# Designing a minibinder for a Bacillus zinc-finger protein

The target is a zinc-finger domain-containing protein from the Bacillus cereus group.

Target sequence: MNAREKRIRILDLQDEYCRNCEYNTASHTYCRENCEIGEKIAKLGEEICRSQQGRKVITSKQWDSMCKQAVSLHEQGVGYTIIAKKLGCHASSLRGQLKKRGLWNGESQKEIQEKSRKKWDRLCQQAIKLKEIGLSYPEIARQLDIATKSLRDQMSRRRSK

Starting binder: PPSFSRFALKTFEWLGINPEEDEDELDEDERLLRRAYNRVPEIAERNGSVTFDQFMSVMRPFL

The predicted pose of the binder on its target:
Amino acid sequence: MNAREKRIRILDLQDEYCRNCEYNTASHTYCRENCEIGEKIAKLGEEICRSQQGRKVITSKQWDSMCKQAVSLHEQGVGYTIIAKKLGCHASSLRGQLKKRGLWNGESQKEIQEKSRKKWDRLCQQAIKLKEIGLSYPEIARQLDIATKSLRDQMSRRRSK
Amino acid sequence: PPSFSRFALKTFEWLGINPEEDEDELDEDERLLRRAYNRVPEIAERNGSVTFDQFMSVMRPFL
């Protein structure tokens, strides 16, 4: 679990267990010493601190190599968030390093997601018509040259009934 | 509820925020978290307080 995932876990634990706790206003030390959930949260916080110290060792030469890989992957259509995961760095750090080198050539993450959403809206409209003629999802996926699992997921998100 | 500021402080302590650190030495995750740290007091000032639900809603986009 990376630092971001640990922070999300801390908030999830608070949502689930601390929202209605009578010790909601107590210190973090009190919760750590007197509550099983408080101890778990504090341990996650300590792990975040250690993890972030280790990430400050990426050298400029390492970034040069990573940025070249990022440009290649992005030209193949991979989003920068996925590229950052593959490279073992944060997406915001990768963007900053790419901009520093004049290599940033990306749409915003919102623009990328909007393009993908519009593409799937069109594909799902075509799939509805094919389903009305009696084709199964595997047959439709084959005609549209897409994965059956992806088609099922995208259709499910849009049928909301 | 008189308890919000203590809850927010406790949470920020758990998340490892050190507001005295130089922003130039923070990584991007830490800079995003610092934005959340600064955003919560702005909402509290505007609304007079911040509820648990408002706090969680403000925090999650920055994680």
């Amino acid at each position: 679990m990376n630092a971001r995932e640990k922070r999300i876990r801390i908030l999830d634990l608070q949502d689930e267990y601390c929202r209605n706790c009578e010790y909601n206003t107590a210190s973090h030390t009190y919760c750590r010493e007197n509550c099983e959930i408080g101890e778990k949260i504090a341990k996650l916080g300590e792990e975040i601190c250690r993890s972030q110290q280790g990430r400050k060792v990426i050298t400029s030469k390492q970034w040069d190599s990573m940025c070249k890989q990022a440009v290649s992957l992005h030209e193949q259509g991979v989003g920068y968030t996925i590229i950052a995961k593959k490279l073992g760095c944060h997406a915001s750090s990768l963007r900053g390093q790419l901009k520093k080198r004049g290599l940033w050539n990306g749409e915003s993450q919102k623009e990328i997601q909007e393009k993908s959403r519009k593409k799937w809206d069109r594909l799902c409209q075509q799939a509805i018509k094919l389903k009305e003629i009696g084709l199964s999802y595997p047959e439709i996926a084959r005609q549209l040259d897409i994965a059956t699992k992806s088609l099922r997921d995208q259709m499910s998100r849009r049928r909301s009934k | 509820p008189p308890s919000f500021s203590r809850f927010a402080l406790k949470t920020f302590e758990w998340l490892g925020i050190n507001p005295e650190e130089d922003e130039d030495e923070l990584d991007e995750d830490e800079r995003l978290l610092r934005r959340a740290y600064n955003r919560v007091p702005e909402i509290a000032e505007r609304n007079g307080s911040v509820t648990f639900d408002q706090f969680m809603s403000v925090m999650r986009p920055f994680l």

All structures and binding outcomes here are computed predictions, and none has been measured.

## The first helix and target residues 23 to 31

Binder Arg6, in the first helix, rests against target Thr25. What happens on changing Arg6 to His? By the model, the design is about as likely to bind as before, so the starting binder remains the running best. His6 still touches Thr25, while the pose shifts and the backbone of binder Gly16 gains a hydrogen bond to target Gln52. This contact does not seem to need arginine's length or charge.

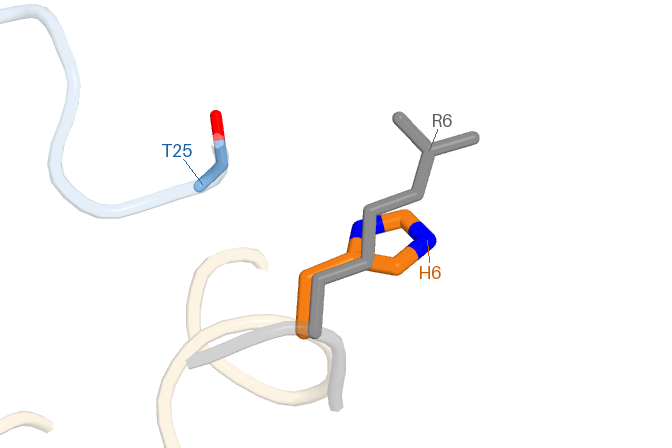
Arg6 to His beside target Thr25, with the old side chain gray, the new one orange and target residues blue. Each close-up shows one of several predicted models, with close polar atoms joined by dashes; the text counts only contacts that most of the models share.

Binder Lys10 hydrogen-bonds to the backbone of target Tyr23, Asn24 and Ala26, and lies against Ala26, Ser27, His28 and Cys31. Binder Leu32 has no lasting target contact. How does the design fare with Lys10 to Ile and Leu32 to Ile? The model rates it less likely to bind and cannot place it reliably. Isoleucine has no amino group to offer backbone carbonyls, a plausible cause, though the two edits cannot be separated.

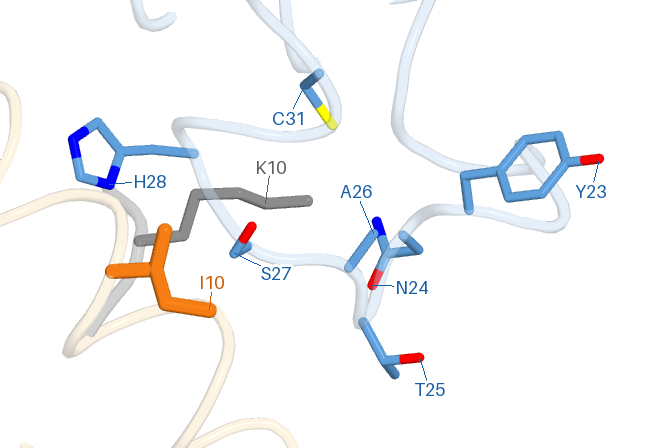
Lys10 to Ile, shown with target residues Tyr23 through Cys31 that lie nearby.

## The first and third helices

What about Lys10 to Leu, Glu13 to Asn, Arg60 to Leu and Leu63 to Phe together? Besides the Lys10 contacts just described, binder Glu13 hydrogen-bonds to target His28, and Arg60 touches target Leu11 and forms salt bridges with Asp12 and Asp15. Binder Leu63 sits against target Arg7, Ile8 and Leu11, its backbone bonded to Arg4.

This variant is far less likely to bind, by the model, and has no dependable pose. Leucines can replace neither the hydrogen bonds of Lys10 nor the salt bridges of Arg60, so polar anchors may be lost on both helices. No single edit can be blamed.

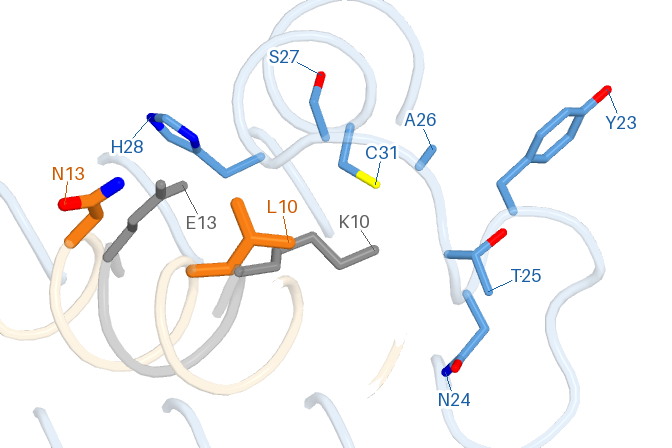
Lys10 to Leu and Glu13 to Asn near target Tyr23, Asn24, Ala26 and His28.

Binder Ser3, in the opening loop, touches target Thr25, while Phe52 in the third helix covers target Gln14, Asp15 and Arg19. Where do Ser3 to Ile and Phe52 to Gly lead? They leave the design less likely to bind in the model, with its placement uncertain. Glycine removes a broad contact surface and tends to loosen helices, which could explain the result, although Ile3 may contribute.

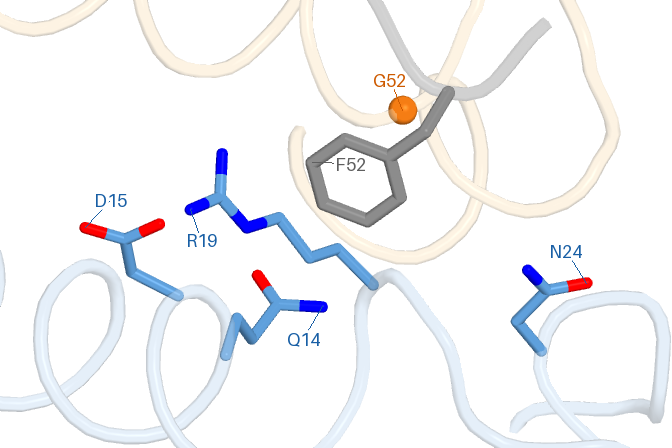
Phe52 to Gly beside target Gln14, Asp15, Arg19 and Asn24.

Binder Trp14, in the first helix, nestles among target Gln14, His28, Cys31 and Ile41. What does Trp14 to Glu do on its own? The computed result is a design far less likely to bind, for which no convincing pose emerges. The likely reason is twofold: a large ring leaves a partly hydrophobic pocket, and a charge arrives that is costly to bury.

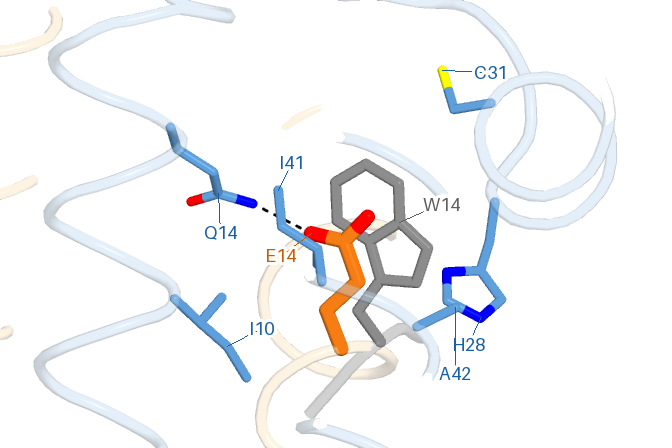
Trp14 to Glu among target Ile10, Gln14, His28, Cys31 and Ile41.

In the third helix, binder Met56 lies against target Leu11 and Asp15, one turn from the Phe52 contact with Gln14, Asp15 and Arg19. How do Phe52 to Tyr and Met56 to Pro turn out? The model finds the pair far less likely to bind and settles on no reliable arrangement. Proline lacks the backbone hydrogen a helix needs and may distort this stretch. Whether Tyr52 alone would be tolerated remains unknown.

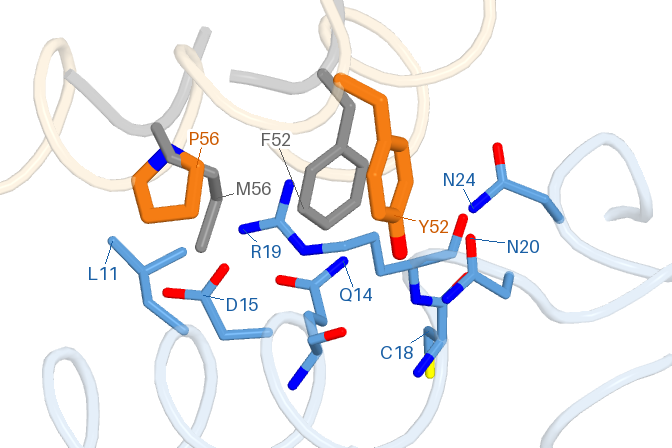
Phe52 to Tyr and Met56 to Pro facing target Leu11, Gln14, Asp15 and Arg19.

Binder Glu13 both touches and hydrogen-bonds to target His28. What follows from Glu13 to Tyr? By the model, the design is more likely to bind, and it becomes the running best. Tyr13 lies against His28 without the hydrogen bond, suggesting that an aromatic surface suits the histidine ring better than a carboxylate does. Elsewhere, binder Thr11 settles against target Gln14, the backbone of binder Asp24 bonds to target Ser92, and binder Asp27 pairs with target Arg55. These changes may share in the gain.

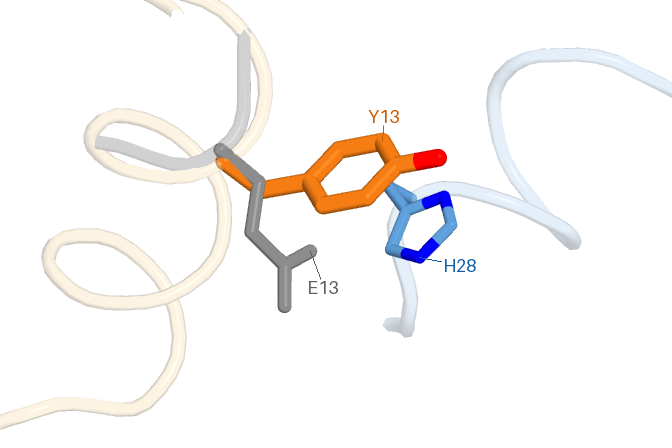
Glu13 to Tyr next to target His28.

With Tyr13 in place, what comes of Glu42 to Asp and Arg60 to Met? Binder Glu42, in the second helix, makes no regular target contact. Arg60 bridges to target Asp12 and Asp15, touches Leu11 and hydrogen-bonds to its backbone.

The model judges this design far less likely to bind than the running best and gives it no trustworthy pose. Methionine, like the earlier leucine, offers the two aspartates no positive charge. That is the likelier explanation, though Asp42 could also weaken its helix.

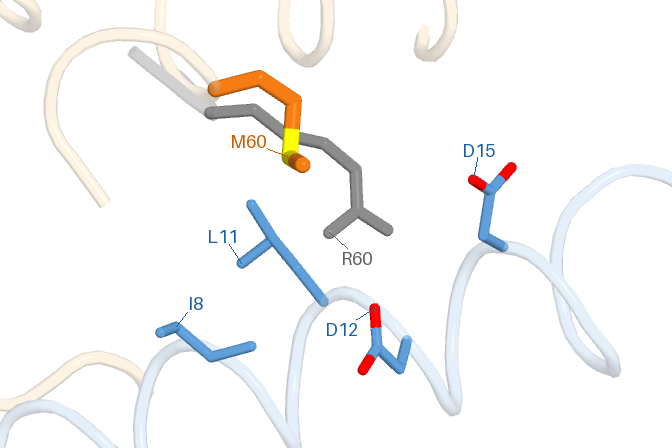
Arg60 to Met near target Ile8, Leu11, Asp12 and Asp15.

## The loops and the second helix

Binder Phe4, in the opening loop, has no consistent contact with the target at this stage. Does Phe4 to Leu matter? The modelled likelihood of binding is essentially unchanged, and the edit is not kept. Leu4 makes no consistent contact either. The bond from binder Asp24 to target Ser92 disappears, which hints that it contributes little.

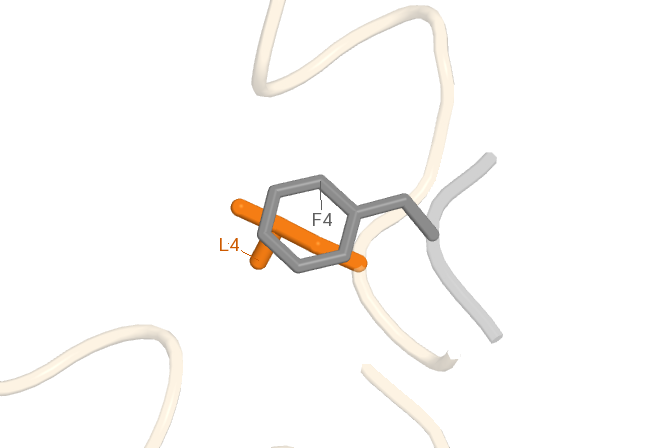
Phe4 to Leu, with no target residue close enough to draw.

Binder Asp27, in the loop between the first two helices, forms a salt bridge with target Arg55, while Arg31 in the second helix has no stable partner on the target. What is the effect of Asp27 to Glu and Arg31 to Lys? Binding is about equally likely, by the model, so the running best stands. Glu27 keeps the bridge and also reaches target His90, and Lys31 stays uninvolved. Binder Lys10 gains contact with target Ala26 as Thr11 loses some with target Gln14. Both edits preserve charge, which may be why little changes.

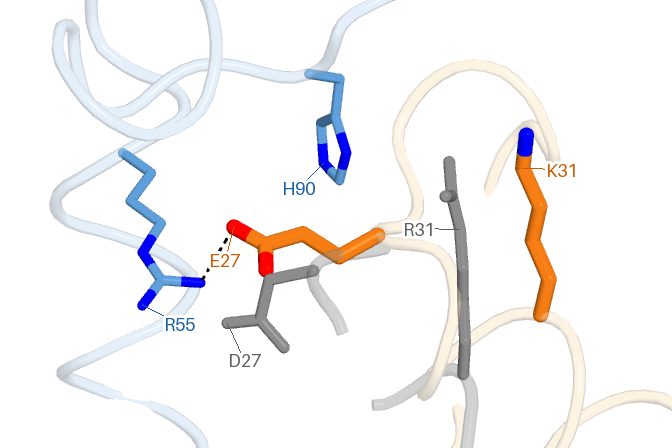
Asp27 to Glu and Arg31 to Lys, with target Arg55 and His90.

In the same loop, binder Glu25 only grazes target Ser93, and second-helix Arg39 holds no lasting contact. How does the model respond to Glu25 to Asp and Arg39 to Glu? It finds the design neither more nor less likely to bind, and the edits are dropped. Asp25 still just brushes Ser93, and Glu39 finds no partner. Binder Asp29 and Lys10 gain contacts with target Arg4 and Ala26, while Thr11 and Asp24 lose the ones gained with Tyr13. Even a charge reversal seems tolerable this far from the main contacts.

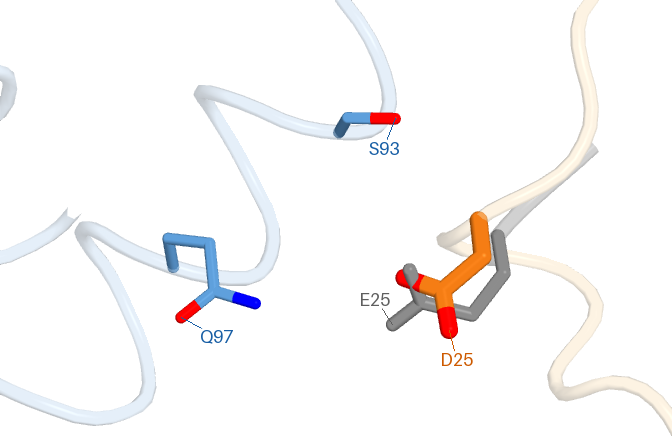
Glu25 to Asp near target Ser93 and Gln97.

Binder Glu21 forms a salt bridge with target Lys56, Glu25 skims target Ser93, and Pro41 and Ala44 in the second helix have no steady contacts. What do Glu21 to Ile, Glu25 to Gln, Pro41 to Val and Ala44 to Ile do together? The design comes out more likely to bind in the model, and all four edits enter the running best.

Gln25 now rests on target Lys56, Ile21 lightly touches target Val57, and Val41 and Ile44 remain out of contact. The Lys56 salt bridge is gone, as are the links from binder Asp24, Asp27 and Met56 to target Ser92, Arg55 and Asp15, respectively. The contacts do not explain the gain. Removing proline might steady the helix, and the loop might benefit from less negative charge, but neither idea is tested alone.

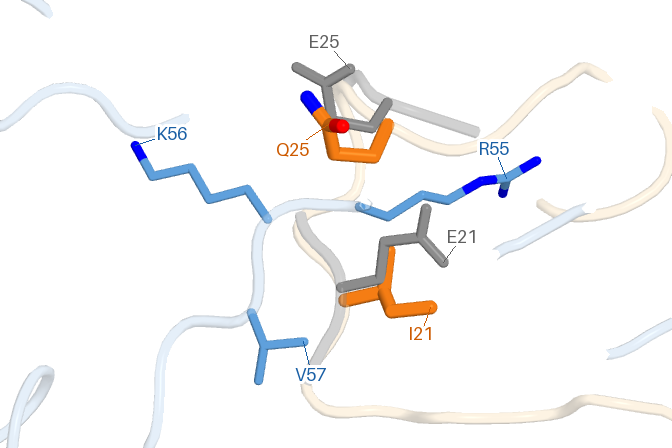
Glu25 to Gln and Glu21 to Ile beside target Arg55, Lys56 and Val57.

## Contacts along the length of the binder

Binder Phe7 now touches target Asn24, Tyr13 lies on target His28, and Asp22 brushes target Ser93. Leu63 holds its place against target Arg7, Ile8 and Leu11. What happens with Phe7 to Tyr, Tyr13 to Trp, Asp22 to Phe and Leu63 to Ile? By the model, this design is far less likely to bind, and it is set aside.

Yet Tyr7 adds a hydrogen bond to target Gln14 and contact with Cys18, Trp13 stays on His28, and Ile63 keeps the leucine's contacts. Phe22 only grazes target Ser93 and Gly96. Binder Met56 regains target Asp15, while Arg60 loses its bond to the target Leu11 backbone. These changes hardly account for so large a drop, a reminder that extra contacts need not improve a design.

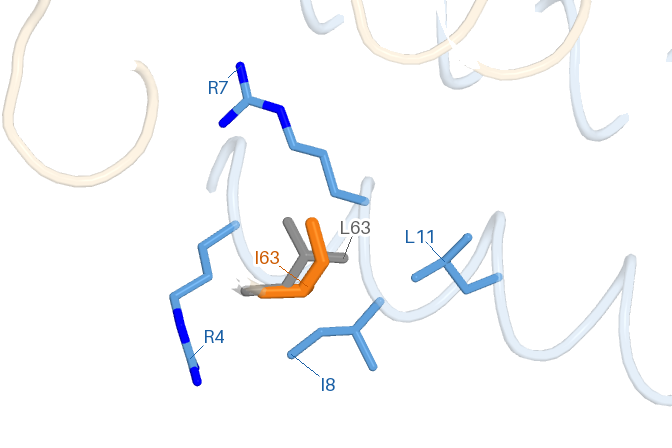
Leu63 to Ile against target Arg4, Arg7, Ile8 and Leu11.

Neither binder Ser3 nor Arg31 has a persistent target contact in the running best. How do Ser3 to Asp and Arg31 to Lys fare? The model makes this design more likely to bind, and both edits are carried forward. Asp3 just reaches target Thr25, and Lys31 still has no partner. Binder Phe7 gains target Cys18 and Met56 regains target Asp15, while Trp14 loses target Gln14. Lys31 appeared earlier in a neutral pair, so Asp3 is a tempting explanation, perhaps by stabilizing the start of the first helix. Neither edit is isolated, however.

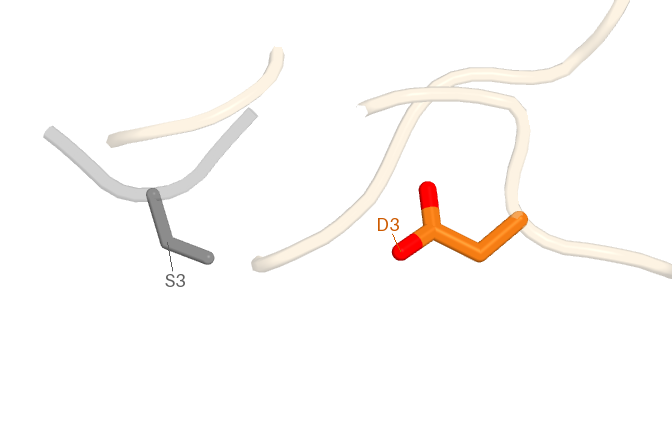
Ser3 to Asp, with no target residue near enough to be shown.

Binder Tyr37, in the second helix, makes no regular contact with the target. What does Tyr37 to Lys bring? The variant is less likely to bind, by the model, and is not kept. Lys37 has no regular contact either, but the interface rearranges. Binder Phe4 and Phe52 lose target Asn24 and Asp15, and binder Asp53 loses its salt bridge to target Arg19. Binder Trp14, Asp29 and Met59 gain contacts with target Gln14, Arg4 and Leu11. The tyrosine may help hold the binder's helices in position.

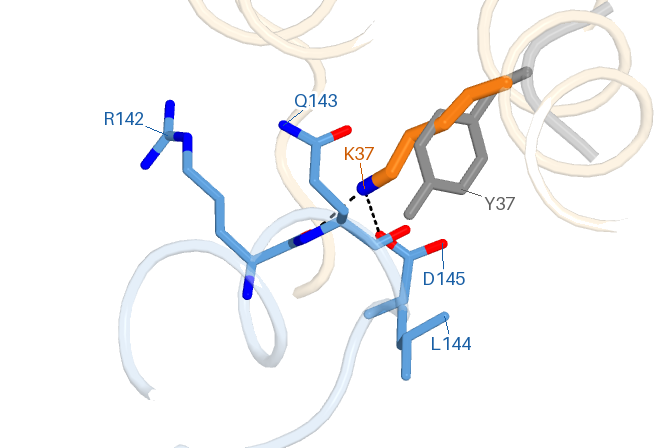
Tyr37 to Lys, with target Arg142, Gln143, Leu144 and Asp145.

Binder Trp14 now sits against target His28, Cys31 and Ile41. What is the result of Trp14 to Ala? Compared with the running best, the model finds it less likely to bind, so tryptophan stays. Ala14 makes only glancing contact with target Ile10, His28, Ile41, Gly45 and Ile48, and binder Lys10 trades target Cys31 for Ser27. Alanine probably leaves the pocket underfilled. Its milder penalty than glutamate's fits an added cost for buried charge, although the two trials start from different designs.

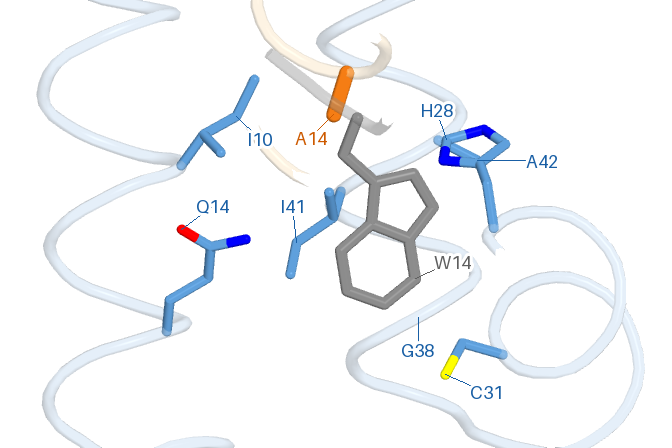
Trp14 to Ala among target Ile10, Gln14, His28, Cys31 and Ile41.

## The interface as a whole

The overall best design carries Ser3 to Asp, Glu13 to Tyr, Glu21 to Ile, Glu25 to Gln, Arg31 to Lys, Pro41 to Val and Ala44 to Ile. By the model, it is far more likely to bind than the starting binder, and its interface is predicted with confidence.

Its sequence: PPDFSRFALKTFYWLGINPEIDEDQLDEDEKLLRRAYNRVVEIIERNGSVTFDQFMSVMRPFL

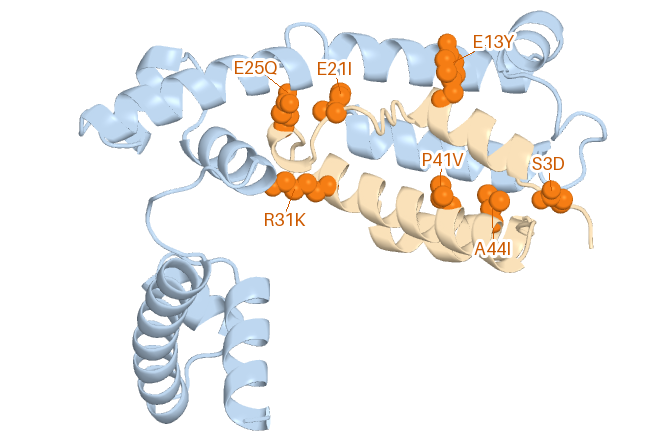
The whole final complex, with the target pale blue, the binder pale orange and side chains that differ from the start as orange spheres.

On the binder's first helix, the predictions favor a large aromatic at position 14 against target His28, Cys31 and Ile41, and tyrosine at 13 beside His28. Single edits support both. They also appear to favor Lys10, which bonds to the target backbone at Tyr23, Asn24 and Ala26, and third-helix Arg60, which pairs with target Asp12 and Asp15, though these were only changed alongside other residues.

Hydrophobic side chains at binder positions 7, 15, 52, 56 and 63 cover the target stretch from Arg7 to Asn24. Around them, binder Asp22, Glu30 and Asp53 form predicted salt bridges with target Lys100, Arg55 and Arg19. Binder positions 4, 6, 27 and 39 seem to have some latitude.

The predictions argue against a small or acidic residue at binder position 14, hydrophobic replacements for Lys10 or Arg60, and glycine or proline on the contact face of the third helix. They also favor keeping binder Tyr37, which appears to matter without steadily touching the target.